The target is a GIL1/IRKI C-terminal domain-containing protein from commelinids: MLSAGVFDSVLRDALRVAHRFARALAEVLRSAGWDLAAAAAAAYPGVSYSKPGHCRYALLSRVCLAMFDGFDSYQFGSTADTDMLEGIDLAIRRNESLRRFIEHSDADPMELMNSSPDCEFALFCDRKYKQLIHPGIESSLFENSECGILPVMGAAGPLYELFVAMASSIWTLHRLAWAYDPAVGIFQVGRGTEYSSVYMENIVPRKGFSVSKELGKPVRPKVGFTVVPGFRLGGTVIQCRVYLDCGTKEEGIIGSL

The starting binder is a nanobody, numbered sequentially along its chain: ELQLVESGGGLVQAGGSLTVSCAASGFTLQFRPSGWSRQAPGKERELVAGIRFGGITYYADTVKGRFTISRDNAKNTLYLQMNSLKPEDTAMYYCARSDSHSLLLRKFQYWGQGTQVTVSG

This is the structural model for those sequences.
Amino acid sequence: MLSAGVFDSVLRDALRVAHRFARALAEVLRSAGWDLAAAAAAAYPGVSYSKPGHCRYALLSRVCLAMFDGFDSYQFGSTADTDMLEGIDLAIRRNESLRRFIEHSDADPMELMNSSPDCEFALFCDRKYKQLIHPGIESSLFENSECGILPVMGAAGPLYELFVAMASSIWTLHRLAWAYDPAVGIFQVGRGTEYSSVYMENIVPRKGFSVSKELGKPVRPKVGFTVVPGFRLGGTVIQCRVYLDCGTKEEGIIGSL
Amino acid sequence: ELQLVESGGGLVQAGGSLTVSCAASGFTLQFRPSGWSRQAPGKERELVAGIRFGGITYYADTVKGRFTISRDNAKNTLYLQMNSLKPEDTAMYYCARSDSHSLLLRKFQYWGQGTQVTVSG
């Protein structure tokens, strides 16, 4: 039986891999001469970080944005016209999605990539790899054009294998999400959104989180950016994880939920 | 908070049998590969047996036909039944779990502290 607990368990496994990938990527970029604080400032302008190491959450946020883009479509954002089948028979689509979840969970992702380079998963990896290292983003983040990201993510390298593990975990999570009735929803919150423990969790555990008292009044925390998206399973919410802006006052209304 | 706790090791006579178990907490074993490795004194750690989500198993050639890996999903517990034990099976046996879908030893991220199995001849 598919429960919110099952999805949450599989999601947590996927997020551990995503965290591991983001950490490995940050270390490689730092070794290549990247200023990660400058990159974080470029990605999320105007966000105040309470500690220098927190710029790593900006990198994880960008990784998650790329990897989860298209999650709310049956074909995971594929441009294939076969997406027209998503509206035909929902019970058949749910059963097929569950079957694919089971089948892919039993496959070694690197072996699958090597033996079937044209399969759906391999194409997903290619699309997400390109999205993650998009030339425009790479050029805007590098101060030195000679330090491109491509050499550090070579197809046979340890970082690329970790990318494939992350991609596999998120690919199977998507198959599981579409096996639910109704399908699992994904959401994020925008900068300036008021903190709400119903929908979001602070990614940084903090004592005195609400003790930023200007003029003797508690300052309501506002979202700086979403790090990890949230999910809806019928009436159950899996909180998104956010980095809270440690600034003094609301910067302005940024976006919709 | 993520833990793997082995038990059931001990001393056994050659030709005998032993079952070791591994209780997991903080994650659900079913959804990712898990397995047993062993390390004898002076030797490198090796994967002895593994099991995937769908129950597909792997065994090292040195234990095929003698060892059986199983998983009780309701108890979130991994087992290794070891039969026809030989002195060469003497080692520390470790439970391991991956966050990825790979059974490669280097892809296991979580390890127990191990349980000693000693086979006297």

All structures and binding outcomes here are computed predictions, not laboratory measurements.

Q: Would H101A make the binder better? In the starting design, which is the first template, H101 of CDR3 rests against target S105 and T172 and hydrogen-bonds to S168.

A: Probably not; it looks worse in the prediction. The candidate has no reliable binding pose. Alanine lacks both the ring and its polar nitrogens, so it likely gives up packing and a hydrogen bond together.

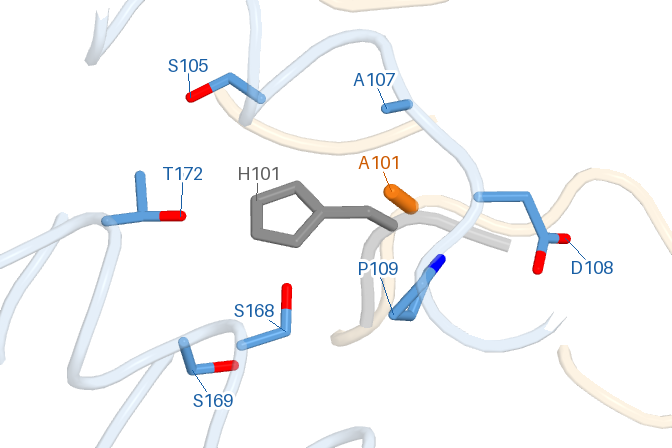
H101A, with the old side chain gray, the new one orange, and target residues including S105, S168 and T172 blue. Only one of the repeated predictions is pictured each time, with dashes for its possible hydrogen bonds; only those that persist from model to model count as bonds in the text.

Q: Does F31I reduce the binder's affinity for the target? F31, in CDR1, lies against V6, S9 and V10 on a target helix.

A: Yes, predicted affinity falls sharply, and no dependable pose emerges. Isoleucine is also hydrophobic, but its smaller, branched shape probably cannot cover this patch as a flat ring does.

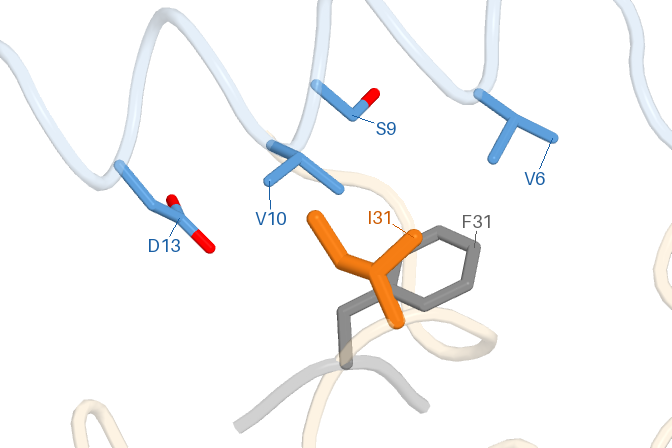
F31I beside target V6, S9, V10 and D13.

Q: Does H101G do anything to binding at all? It replaces the same CDR3 histidine that meets target S105, S168 and T172.

A: Yes, it is predicted to weaken it, leaving the binder's placement uncertain. Glycine adds flexibility, but since alanine also falls short, the missing histidine side chain is the simpler explanation.

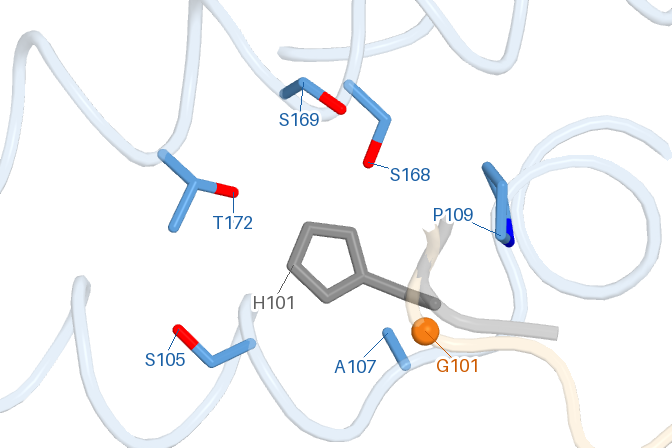
H101G near target S105, S168 and T172.

Q: Would S102N make the binder better? S102, next along CDR3, hydrogen-bonds to D108 in a target loop.

A: Probably not; the modelled candidate looks far worse and has no trustworthy pose. Asparagine can also donate a hydrogen bond, but its longer amide may not fit where the small hydroxyl reaches the aspartate.

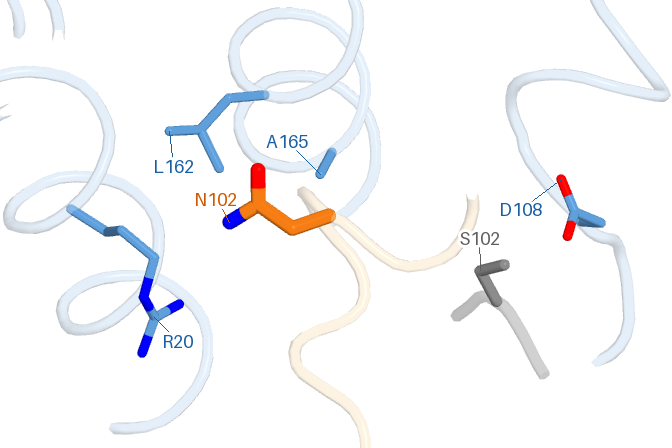
S102N overlaid on the template's pose, with target R20, D108, L162 and A165.

Q: Does G55N reduce affinity? G55 sits in CDR2 and makes no lasting contact with the target.

A: Yes, computed affinity drops greatly, and the pose is unresolved. Contacts do not explain this. The loop may need a backbone shape that glycine adopts most easily.

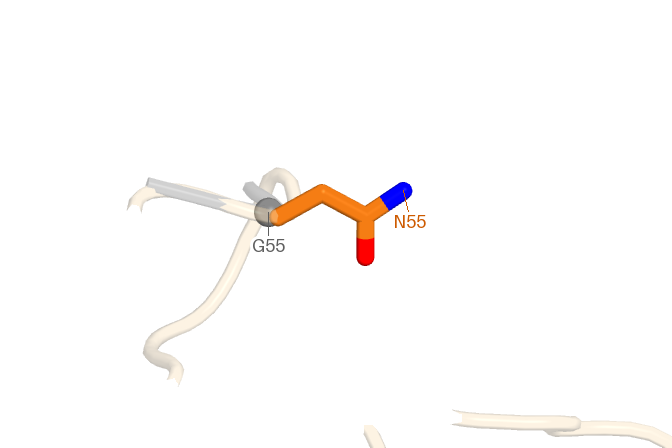
G55N overlaid on the template's pose, with no target residue near enough to draw.

Q: Does R52H affect binding at all? R52, also in CDR2, leans against target D106.

A: Yes, predicted binding is much weaker, with no convincing pose. Histidine is shorter and mostly uncharged, so it probably suits the target's acidic D106 and D108 less well.

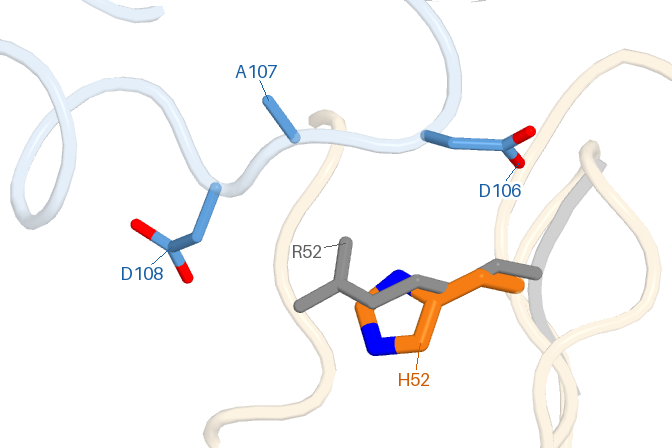
R52H superimposed on the template's pose, beside target D106, A107 and D108.

Q: Would S100I improve the binder? S100 in CDR3 only grazes target V17 and A165.

A: Probably not; it looks far worse in the prediction, which cannot place the binder reliably. Although those neighbors are nonpolar, isoleucine may be too bulky for the space.

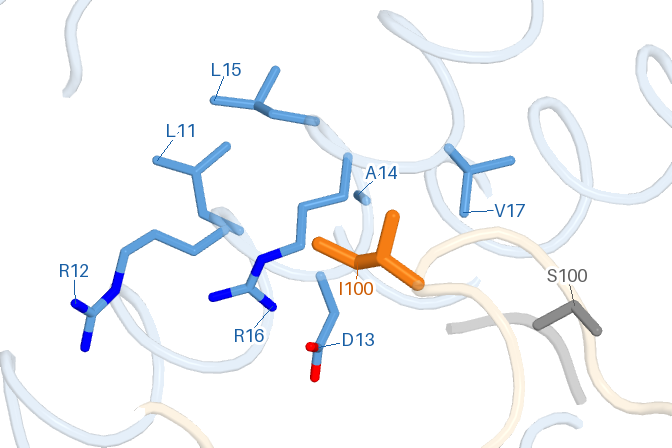
S100I overlaid on the template's pose, with target residues L11 through V17.

Q: Does S100T reduce affinity? It replaces the same serine, with its faint contacts to target V17 and A165.

A: No, it raises predicted affinity, and this candidate becomes the template. T100 sits against target A165, while binder H101 gains a hydrogen bond to target T172. One added methyl group plausibly fills a small gap, keeping the hydroxyl and avoiding isoleucine's bulk.

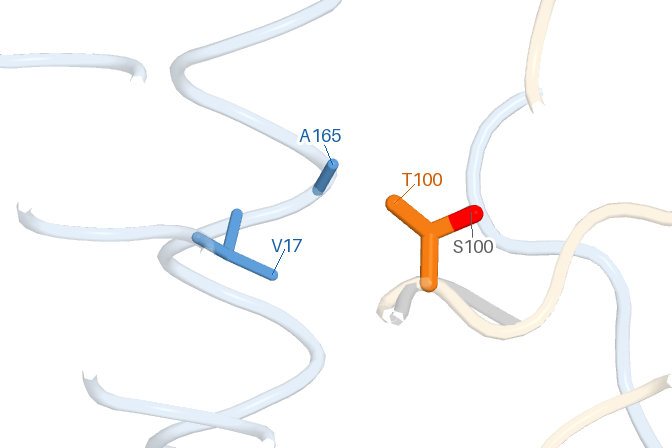
S100T beside target V17 and A165.

Q: Does Y110E do anything to binding? In the template, Y110 of CDR3 hydrogen-bonds to target R16.

A: Yes, it weakens modelled binding, so tyrosine stays. E110 only brushes R16. Opposite charges could pair, but glutamate probably lacks the reach or orientation to form a salt bridge here.

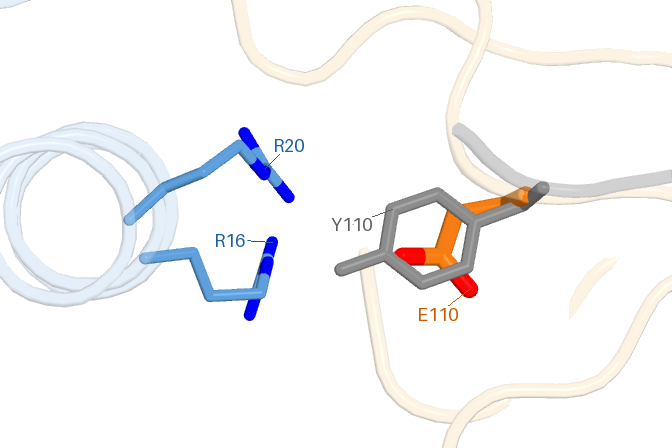
Y110E near target R16 and R20.

Q: Would I56K make the binder better? I56 in CDR2 rests on target D106.

A: Probably, yes: the prediction improves, and I56K joins S100T in the template. K56 has no persistent target contact. Meanwhile, binder H101 trades its hydrogen bonds to target T172 and the S105 backbone for one to S168, and its packing shifts from S168 to T172. The contacts offer no clear cause, though a positive charge near the acidic target loop may help at a distance.

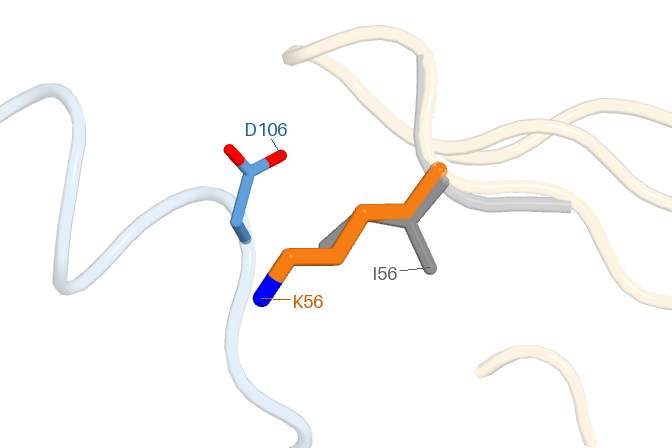
I56K with target D106.

Q: Does R52N reduce affinity? In the current template, this CDR2 arginine only skims target D106, A107 and D108.

A: Yes, expected affinity falls steeply, and no reliable pose remains. Asparagine and histidine both give up arginine's length and dependable positive charge, which suggests that these matter even when direct contact is light.

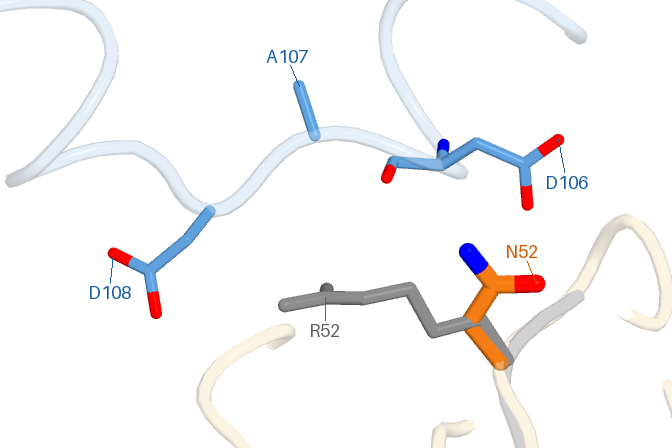
R52N superimposed on the template's pose, near target D106, A107 and D108.

Q: Does F53Y change binding at all? F53 in CDR2 nestles against target F101, I102, S105 and D106, and its backbone hydrogen-bonds to D106.

A: Yes, it weakens predicted binding. Y53 keeps these contacts except the packing against D106, which binder K56 now touches. The added hydroxyl may be awkward to accommodate beside a partly hydrophobic patch.

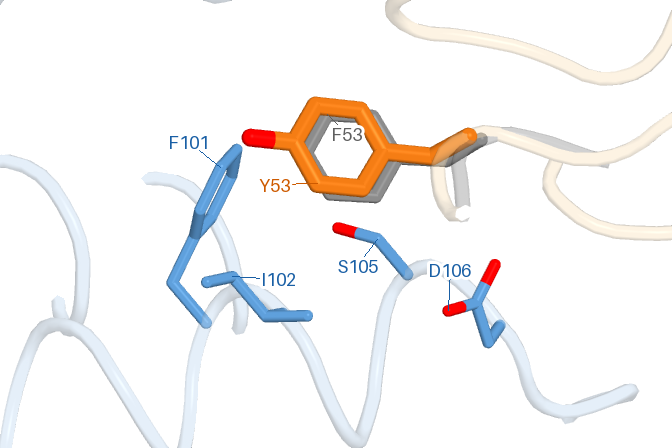
F53Y among target F101, I102, S105 and D106.

Q: Would R32K improve the binder? R32 in CDR1 lies against target D13 and hydrogen-bonds to S169.

A: Probably not; the computed result is far worse. K32 still touches D13 and even forms a salt bridge with it, but the S169 bond disappears. Binder H101 also exchanges its bond to target S168 for one to the S105 backbone. Arginine's broad tip probably links two target helices in a way that lysine cannot.

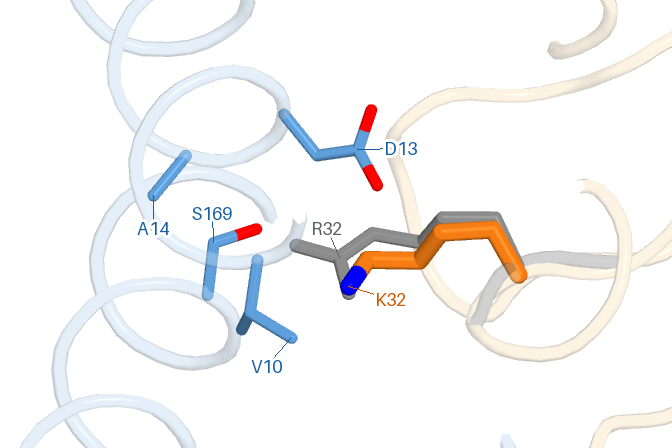
R32K with target V10, D13, A14 and S169.

Q: Does G54S reduce affinity? G54 in CDR2 hydrogen-bonds to target D106 through its backbone.

A: No, predicted affinity rises, and the substitution enters the template. S54 keeps the backbone bond and adds a side-chain hydrogen bond to D106. That extra bond likely outweighs the packing that binder F53 loses against the same aspartate.

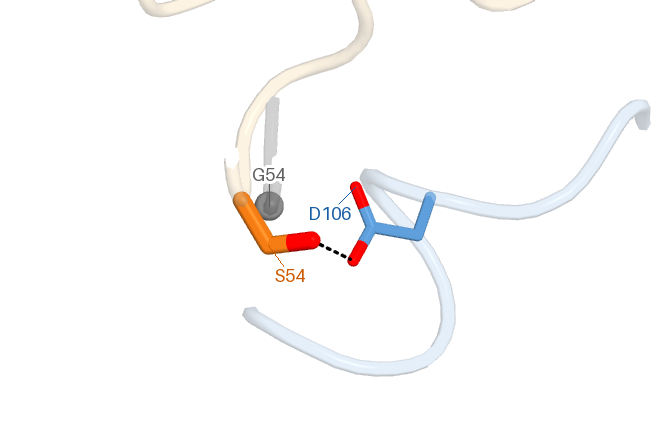
G54S beside target D106.

Q: Does Q109D do anything to binding? Q109 in CDR3 lies alongside target R20.

A: Yes, it greatly weakens modelled binding, and the pose becomes uncertain. Aspartate might seem a natural partner for arginine, but it may be too short to preserve glutamine's packing.

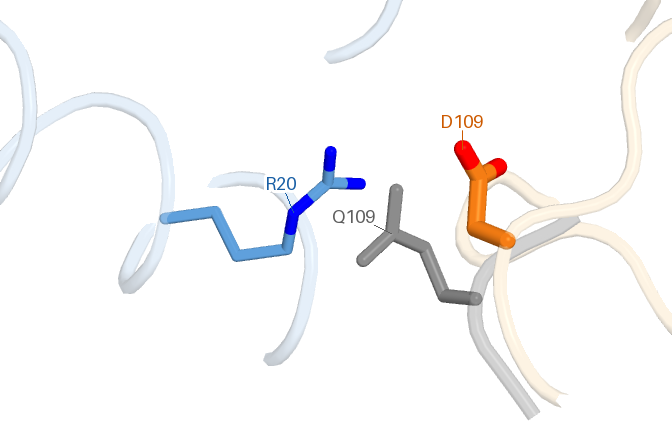
Q109D overlaid on the template's pose, with target R20.

The best design carries G54S, I56K and S100T, and is predicted to bind far better than the start: ELQLVESGGGLVQAGGSLTVSCAASGFTLQFRPSGWSRQAPGKERELVAGIRFSGKTYYADTVKGRFTISRDNAKNTLYLQMNSLKPEDTAMYYCARSDTHSLLLRKFQYWGQGTQVTVSG

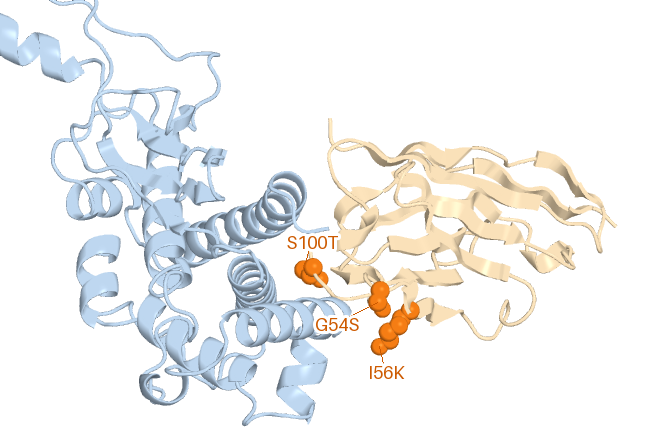
The whole final complex, with the target pale blue, the binder pale orange, and the side chains that differ from the start as orange spheres.

Q: What does this target want from a binder?

A: The predictions favor an interface shared across all three CDRs. In CDR1, they favor an aromatic F31 against target V6, S9 and V10, and an arginine at 32 spanning target D13 and S169. In CDR2, they favor phenylalanine at 53 against target F101 and I102, and glycine at 55. Around target D106, the preferred choices are a small hydrogen-bond donor at 54, arginine at 52 and lysine at 56.

In CDR3, the preferences are a compact threonine at 100 against target A165, histidine at 101 by S168 and T172, and serine at 102 for D108. Binder Q109 and Y110 reach target R20 and R16, respectively. Modelled salt bridges also join binder R97 to target D13, D99 to R20, and both R106 and K107 to E161, though no candidate tests them.

The predictions argue against stripping the rings from binder positions 31 and 101, putting bulky side chains at 100 or 102, adding a hydroxyl at 53, or shortening the arginines at 32 and 52. They also disfavor shorter acidic residues at 109 and 110, even though target arginines lie nearby.